Engineer: The target is protein YecM from Escherichia coli: MANWQSIDELQDIASDLPRFIHALDELSRRLGLNITPLTADHISLRCHQNATAERWRRGFEQCGELLSENMINGRPICLFKLHEPVQVAHWQFSIVELPWPGEKRYPHEGWEHIEIVLPGDPETLNARALALLSDEGLSLPGISVKTSSPKGEHERLPNPTLAVTDGKTTIKFHPWSIEEIVASEQSA

The starting minibinder is: NYTPRFDPEARELIRQAYSAAREVYAREGGGKEVEEMIVKLIEFIYAVHDAETAEEVEAAWQEAKKRVPPELAAVAMRYAERYLRWLRAQ

Folding the sequences together gives this model.
């Protein structure tokens, strides 16, 4: 079975991974975040052009399988389960999120964020995530925080999210695993 | 470019706001009201960061003060007032 790093269509993101691992470690350290006991369920890319997203999709189809494809704000977001995971620190990410580019322009094309699962009541997610981060880190120059408010109560699972970024690398916290989210979308 | 919303005093006020929210969380535990307070605080900070007019800063403050306890409101108000005064002087 071919490793994702050997796939021609994916060489740019294979080359990008060491940068992302270093950037993630630096961001965690600045935030006072101890990632060792935490579970993360997927890793995500950003690209600037539809053609790049299409090339990466062709690459992931050679070393994994498409788990889902949803249209969000007029653009596809795909999830792939890789046959061999992306190794980041102590985490092995079998699930890669590939969003096509939207209106927001990210400064780096490549690996951009991981998502950490904090199981528990969705109505306490932001408080629980904030408790893992230092006040000093949250106030540093270049660090910013964003919350996603729950959408209407008639959508799938309530899925509040807290995201912390240094502008190029983002750590996100959410109450459900991506597998739970995908399963909930497929229930009849 | 320099604005007072990003200077060291603003960052100390932001740190104090997070510290105050953390103290509320430690005292009261998790729950819907504490979650709403935290979400509103974060939304406020970044609404001020994104604001380009005094009207935008004022609107952000009016929304936030509905949901934050008095001790947090005092710090958030000082943060907003510094930028408001600067904007009105431009």

Analyst: All the structures and effects here are computed, by predicting each complex and assessing its interface, rather than measured.

Engineer: What does R22K, in the binder's first helix, do?

Analyst: It is predicted to strengthen binding, and this mutant becomes the incumbent. Like arginine, lysine hydrogen-bonds to the backbone of target L130 and L133 and forms a salt bridge with D135. It also packs against L130 and D135, so the smaller charged group may fit this site more closely.

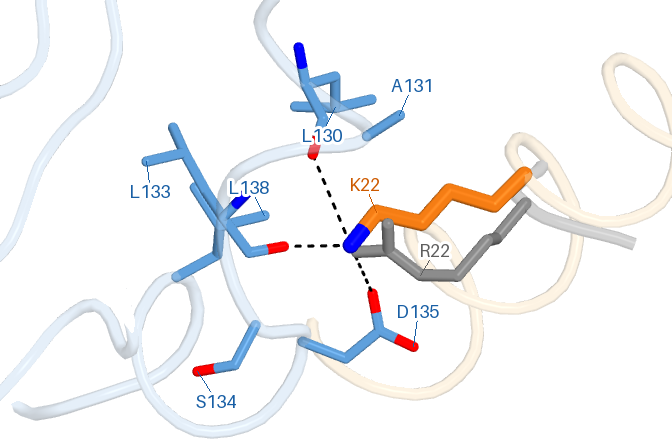
R22K beside target L130, L133 and D135, with the old side chain gray, the new one orange and target residues blue. Dashes in these pictures mark polar contacts in a single prediction; the text counts only contacts that most of the models share.

Engineer: What about E35I with Y46V, both in the second helix?

Analyst: Predicted binding weakens greatly, and the pair is dropped. In the incumbent, E35 hydrogen-bonds to target L125, N126 and A127, and Y46 to the backbone of target V145. Neither new side chain can make such bonds, but the mutant cannot be placed reliably, and neither mutation can be blamed alone.

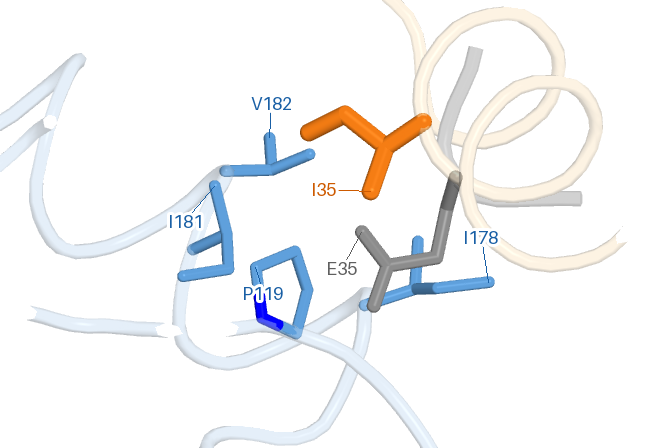
E35I, with the old binder overlaid on the new pose and target P119, I178, I181 and V182 drawn.

Engineer: And E35D alone?

Analyst: Modelled binding is about the same, so E35 stays. Aspartate still lies against target E123, T124 and N126 and hydrogen-bonds to N126 and A127, giving up the bond to L125. The shorter acid apparently reaches far enough.

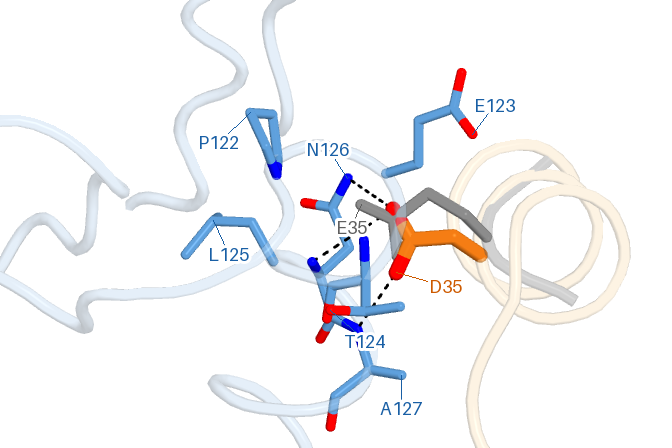
E35D among target E123, T124, N126 and A127.

Engineer: How do the loop mutations F6S and G30P fare together?

Analyst: They are predicted to strengthen binding slightly, and both join the incumbent. Position 6 has no consistent contact with the target before or after. Proline rests against target T124, which glycine only grazes, and may also stiffen the loop. That is a plausible explanation, though the two mutations are not separated.

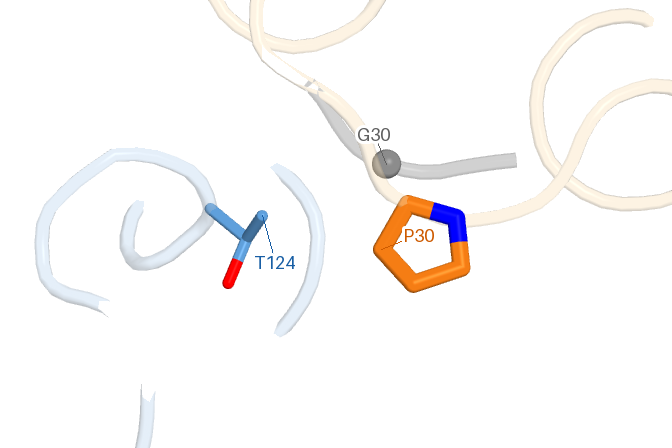
G30P next to target T124.

Engineer: What happens with R11S in the first helix?

Analyst: This mutant is predicted to weaken binding and is set aside. Serine gains a hydrogen bond to the backbone of target S139 but loses arginine's packing against P141. Binder R5 picks up contacts with that loop, while Y46 loses its bond to target V145. The new contacts seem not to repay the losses.

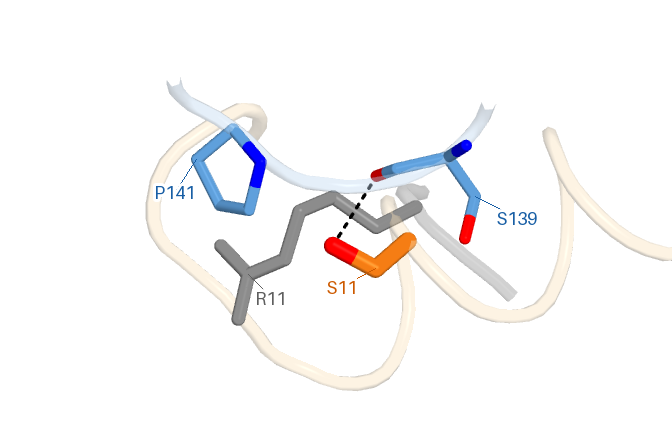
R11S with target S139 and P141.

Engineer: And R11Y at the same position?

Analyst: Tyrosine is predicted to strengthen binding, and it is carried forward. It packs against target P141 as arginine does, and binder V39 gains contact with target T147. Aromatic rings often stack well on proline, so the benefit may lie in a better matched surface.

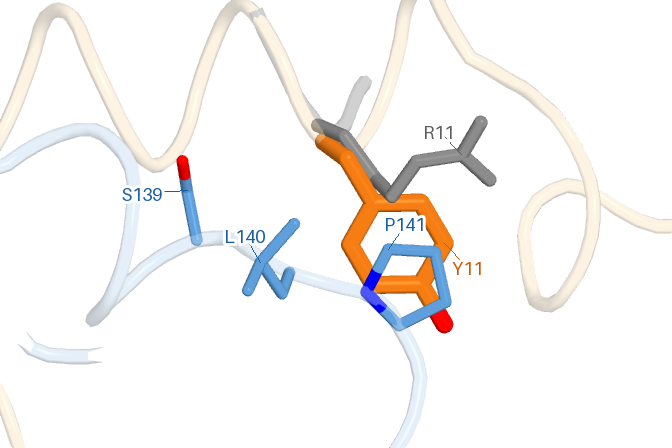
R11Y with target S139 and P141.

Engineer: Further along that helix, what does Y25V do?

Analyst: It leaves predicted binding essentially unchanged, and Y25 remains. Tyrosine covers A127 and A131 on a target helix, whereas valine only brushes A127. Other contacts shift both ways, with binder K32 reaching target E123 and binder V39 leaving target N126 and T147. The ring appears dispensable.

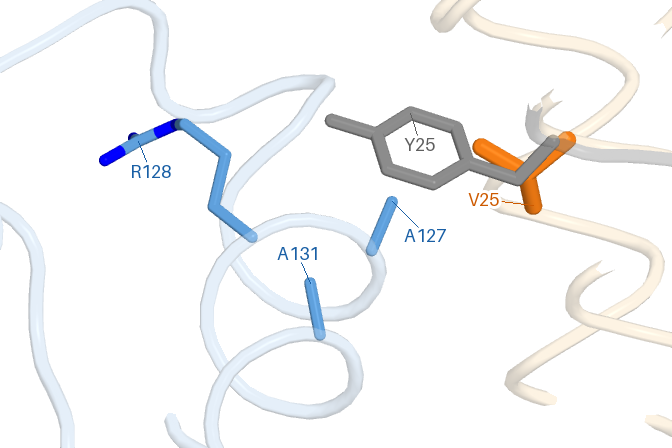
Y25V facing target A127, R128 and A131.

Engineer: What about K22N in the first helix with I42M in the second?

Analyst: Together they are predicted to weaken binding sharply, so the incumbent stands. No dependable pose emerges for the mutant. Asparagine is short and neutral, unable to reproduce lysine's salt bridge with target D135, and methionine changes the shape that sits against target V145 and T147. Either or both could be responsible.

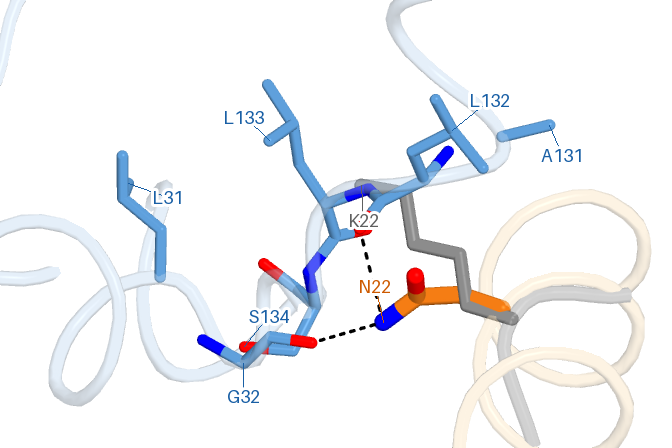
K22N, with the old binder overlaid on the new pose and target L31, G32 and A131 through S134 drawn.

Engineer: How does Y25F compare with the incumbent?

Analyst: The two are about level in predicted binding, so tyrosine stays. Phenylalanine keeps the contact with target A127 and loses A131. As with valine, this suggests that neither the hydroxyl nor the reach to A131 adds much.

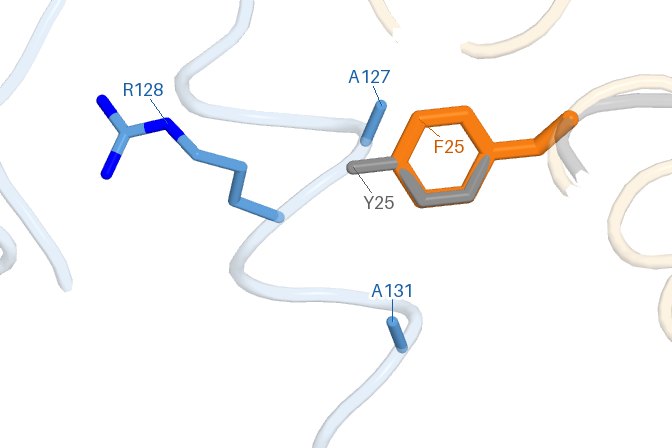
Y25F facing target A127, R128 and A131.

Engineer: And G31T, in the loop between those helices?

Analyst: Binding is expected to weaken, and glycine is retained. Glycine skims target E123 and T124, and threonine skims only T124. Neighboring K32 gains a salt bridge with target E123, but binder K22 and Y46 lose their bonds to the backbone of target L130 and V145, respectively. A branched residue may distort a turn that suits glycine, shifting both helices.

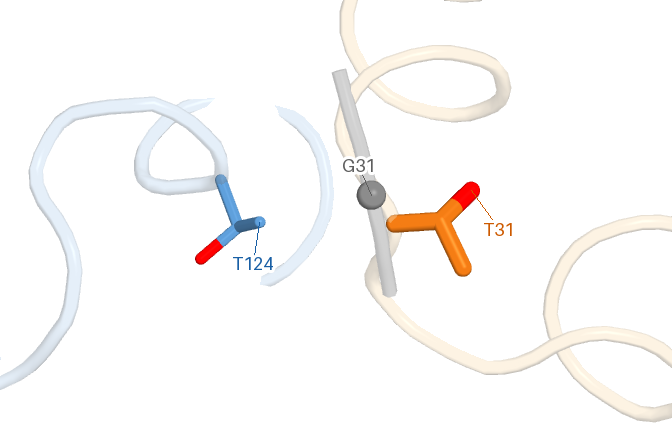
G31T near target T124.

Engineer: What comes of S19R in the first helix?

Analyst: Computed binding hardly moves, and the mutation is not kept. Serine and arginine both make only glancing contact with target D135. No salt bridge appears, so placing an opposite charge nearby does not guarantee a pairing.

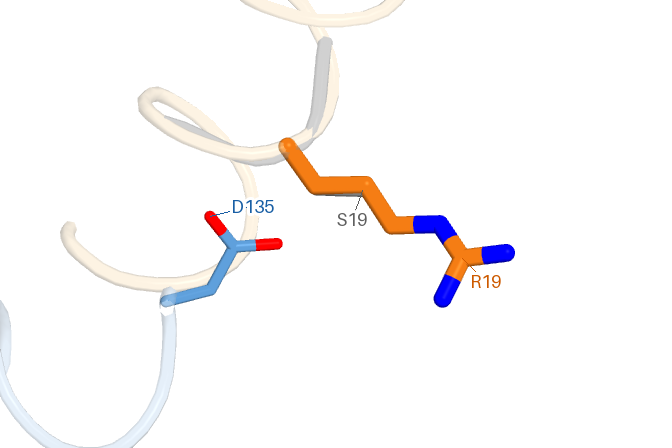
S19R near target D135.

Engineer: What about E35A combined with Y46W?

Analyst: Predicted binding holds roughly steady, and the incumbent is unchanged. Alanine loses glutamate's hydrogen bonds and touches only target E123. Tryptophan loses the bond to target V145 but extends its packing from S144 and V145 to I143. The added packing may offset the lost bonds, or those bonds may be worth little; this pair cannot distinguish the two.

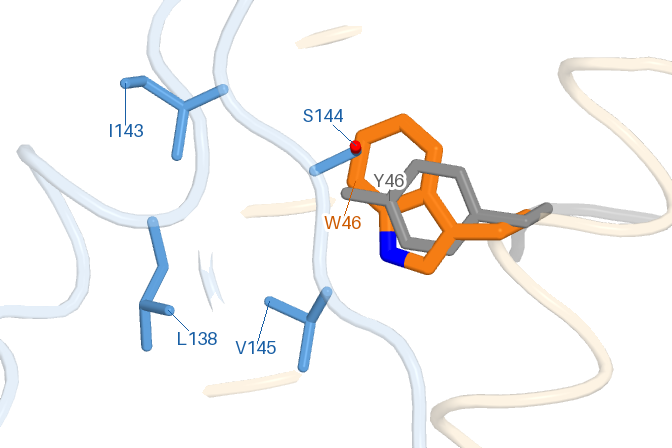
Y46W alongside target L138, I143, S144 and V145.

Engineer: How does E35D behave now that the incumbent carries S6, Y11 and P30?

Analyst: Again the prediction shows no real change, and glutamate stays. Both acids pack against target E123, T124 and N126 and make the same hydrogen bonds to N126 and A127. This site seems to accept either length.

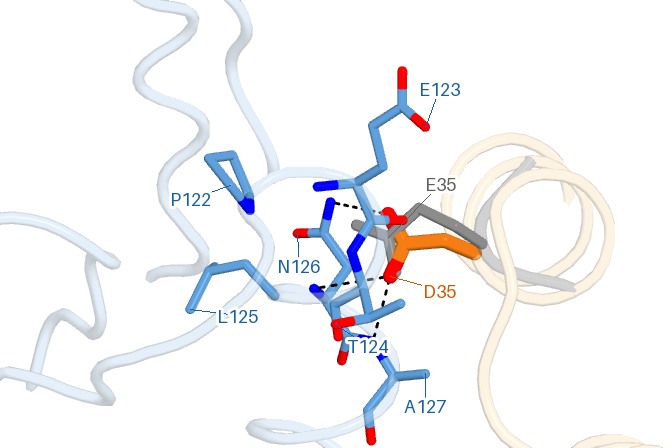
E35D with target residues P122 through A127.

Engineer: And Y25I together with I42L?

Analyst: This mutant is predicted to weaken binding severely and is discarded. I25 still touches target A127, though not A131, and L42 still meets target V145 and T147, so the direct contacts explain little. Nearby, binder I38 loses target N126 and L130, and binder V39 loses N126. Since position 25 tolerates valine and phenylalanine, I suspect leucine's different branching disturbs the packing, but no mutant isolates it.

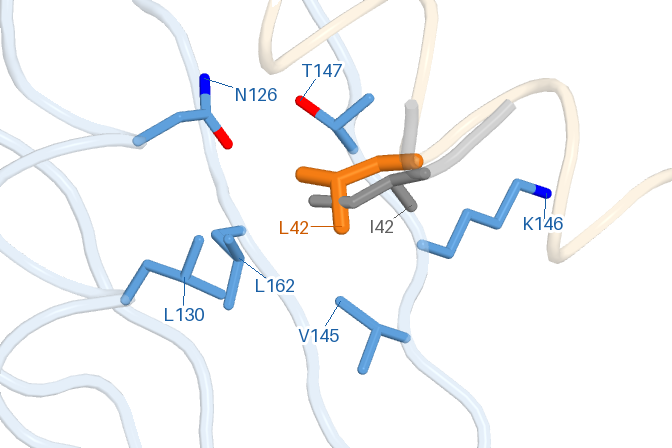
I42L surrounded by target N126, L130, V145 and T147.

Engineer: What does I38M do in the second helix?

Analyst: It makes little difference to modelled binding, so isoleucine remains. Methionine keeps target A127 and L130 but loses N126, while binder I42 gains contact with L130. Another hydrophobic side chain of similar size appears to serve here.

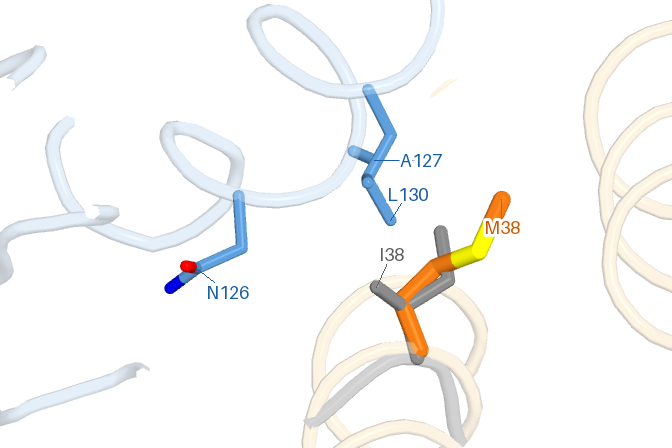
I38M against target N126, A127 and L130.

Engineer: And Y46H?

Analyst: Binding is predicted to stay about the same, and Y46 is kept. Histidine rests on target K146, giving up tyrosine's packing on S144 and V145 and its backbone hydrogen bond. That bond therefore looks nonessential, provided perhaps that a ring still lies along this strand.

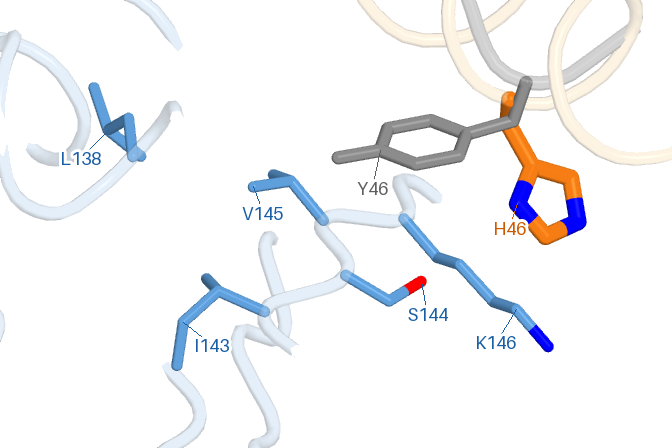
Y46H alongside target S144, V145 and K146.

Engineer: What about V39Q, also in the second helix?

Analyst: The predicted effect is neutral, and valine stays. Glutamine retains the contact with target T147, loses N126 and adds a hydrogen bond to S149. Binder I38 also loses target N126, so the new bond may simply balance the lost packing.

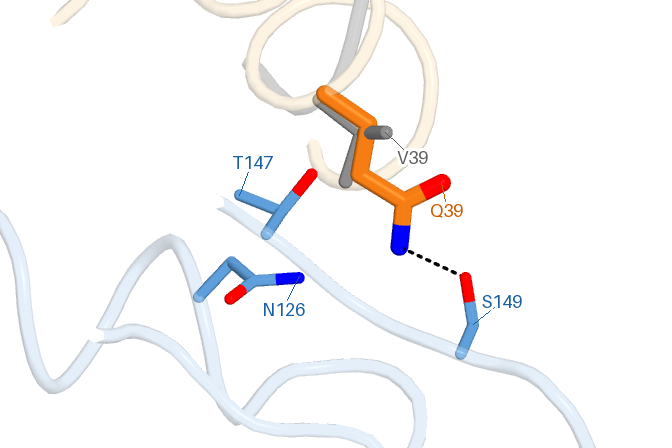
V39Q with target N126, T147 and S149.

Engineer: Which design comes out best overall?

Analyst: The incumbent carrying F6S, R11Y, R22K and G30P. It has a confidently modelled interface and is predicted to bind far more strongly than the start. Its sequence is: NYTPRSDPEAYELIRQAYSAAKEVYAREGPGKEVEEMIVKLIEFIYAVHDAETAEEVEAAWQEAKKRVPPELAAVAMRYAERYLRWLRAQ

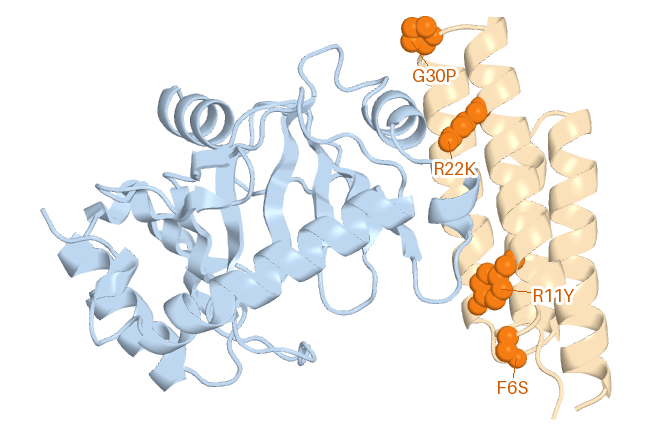
The final complex, with the target pale blue, the binder pale orange and side chains that differ from the start as orange spheres.

Engineer: So what does this target want from a binder?

Analyst: On the first helix, the predictions favor lysine at 22, pairing with target D135 and bonding to the backbone of L130 and L133, and tyrosine at 11 against target P141. Between them, binder I14, R15 and Y18 also contact the target, though no mutant tests them.

On the second helix, they favor a hydrophobic residue at 38 against target A127 and L130, and keeping isoleucine at 42 against target V145 and T147. Both mutants that alter 42 fare far worse, although each carries another mutation. Position 35 accepts either acid, and 46 accepts tyrosine or histidine, or tryptophan when paired with A35. In the connecting loop, glycine is favored at 31, and proline at 30 may help a little. Positions 19, 25 and 39 tolerate the single mutations tried, without gain.

The predictions argue against serine at 11, threonine at 31, and the pairs E35I with Y46V, K22N with I42M, and Y25I with I42L. They also give no reason to trade existing packing for an extra hydrogen bond.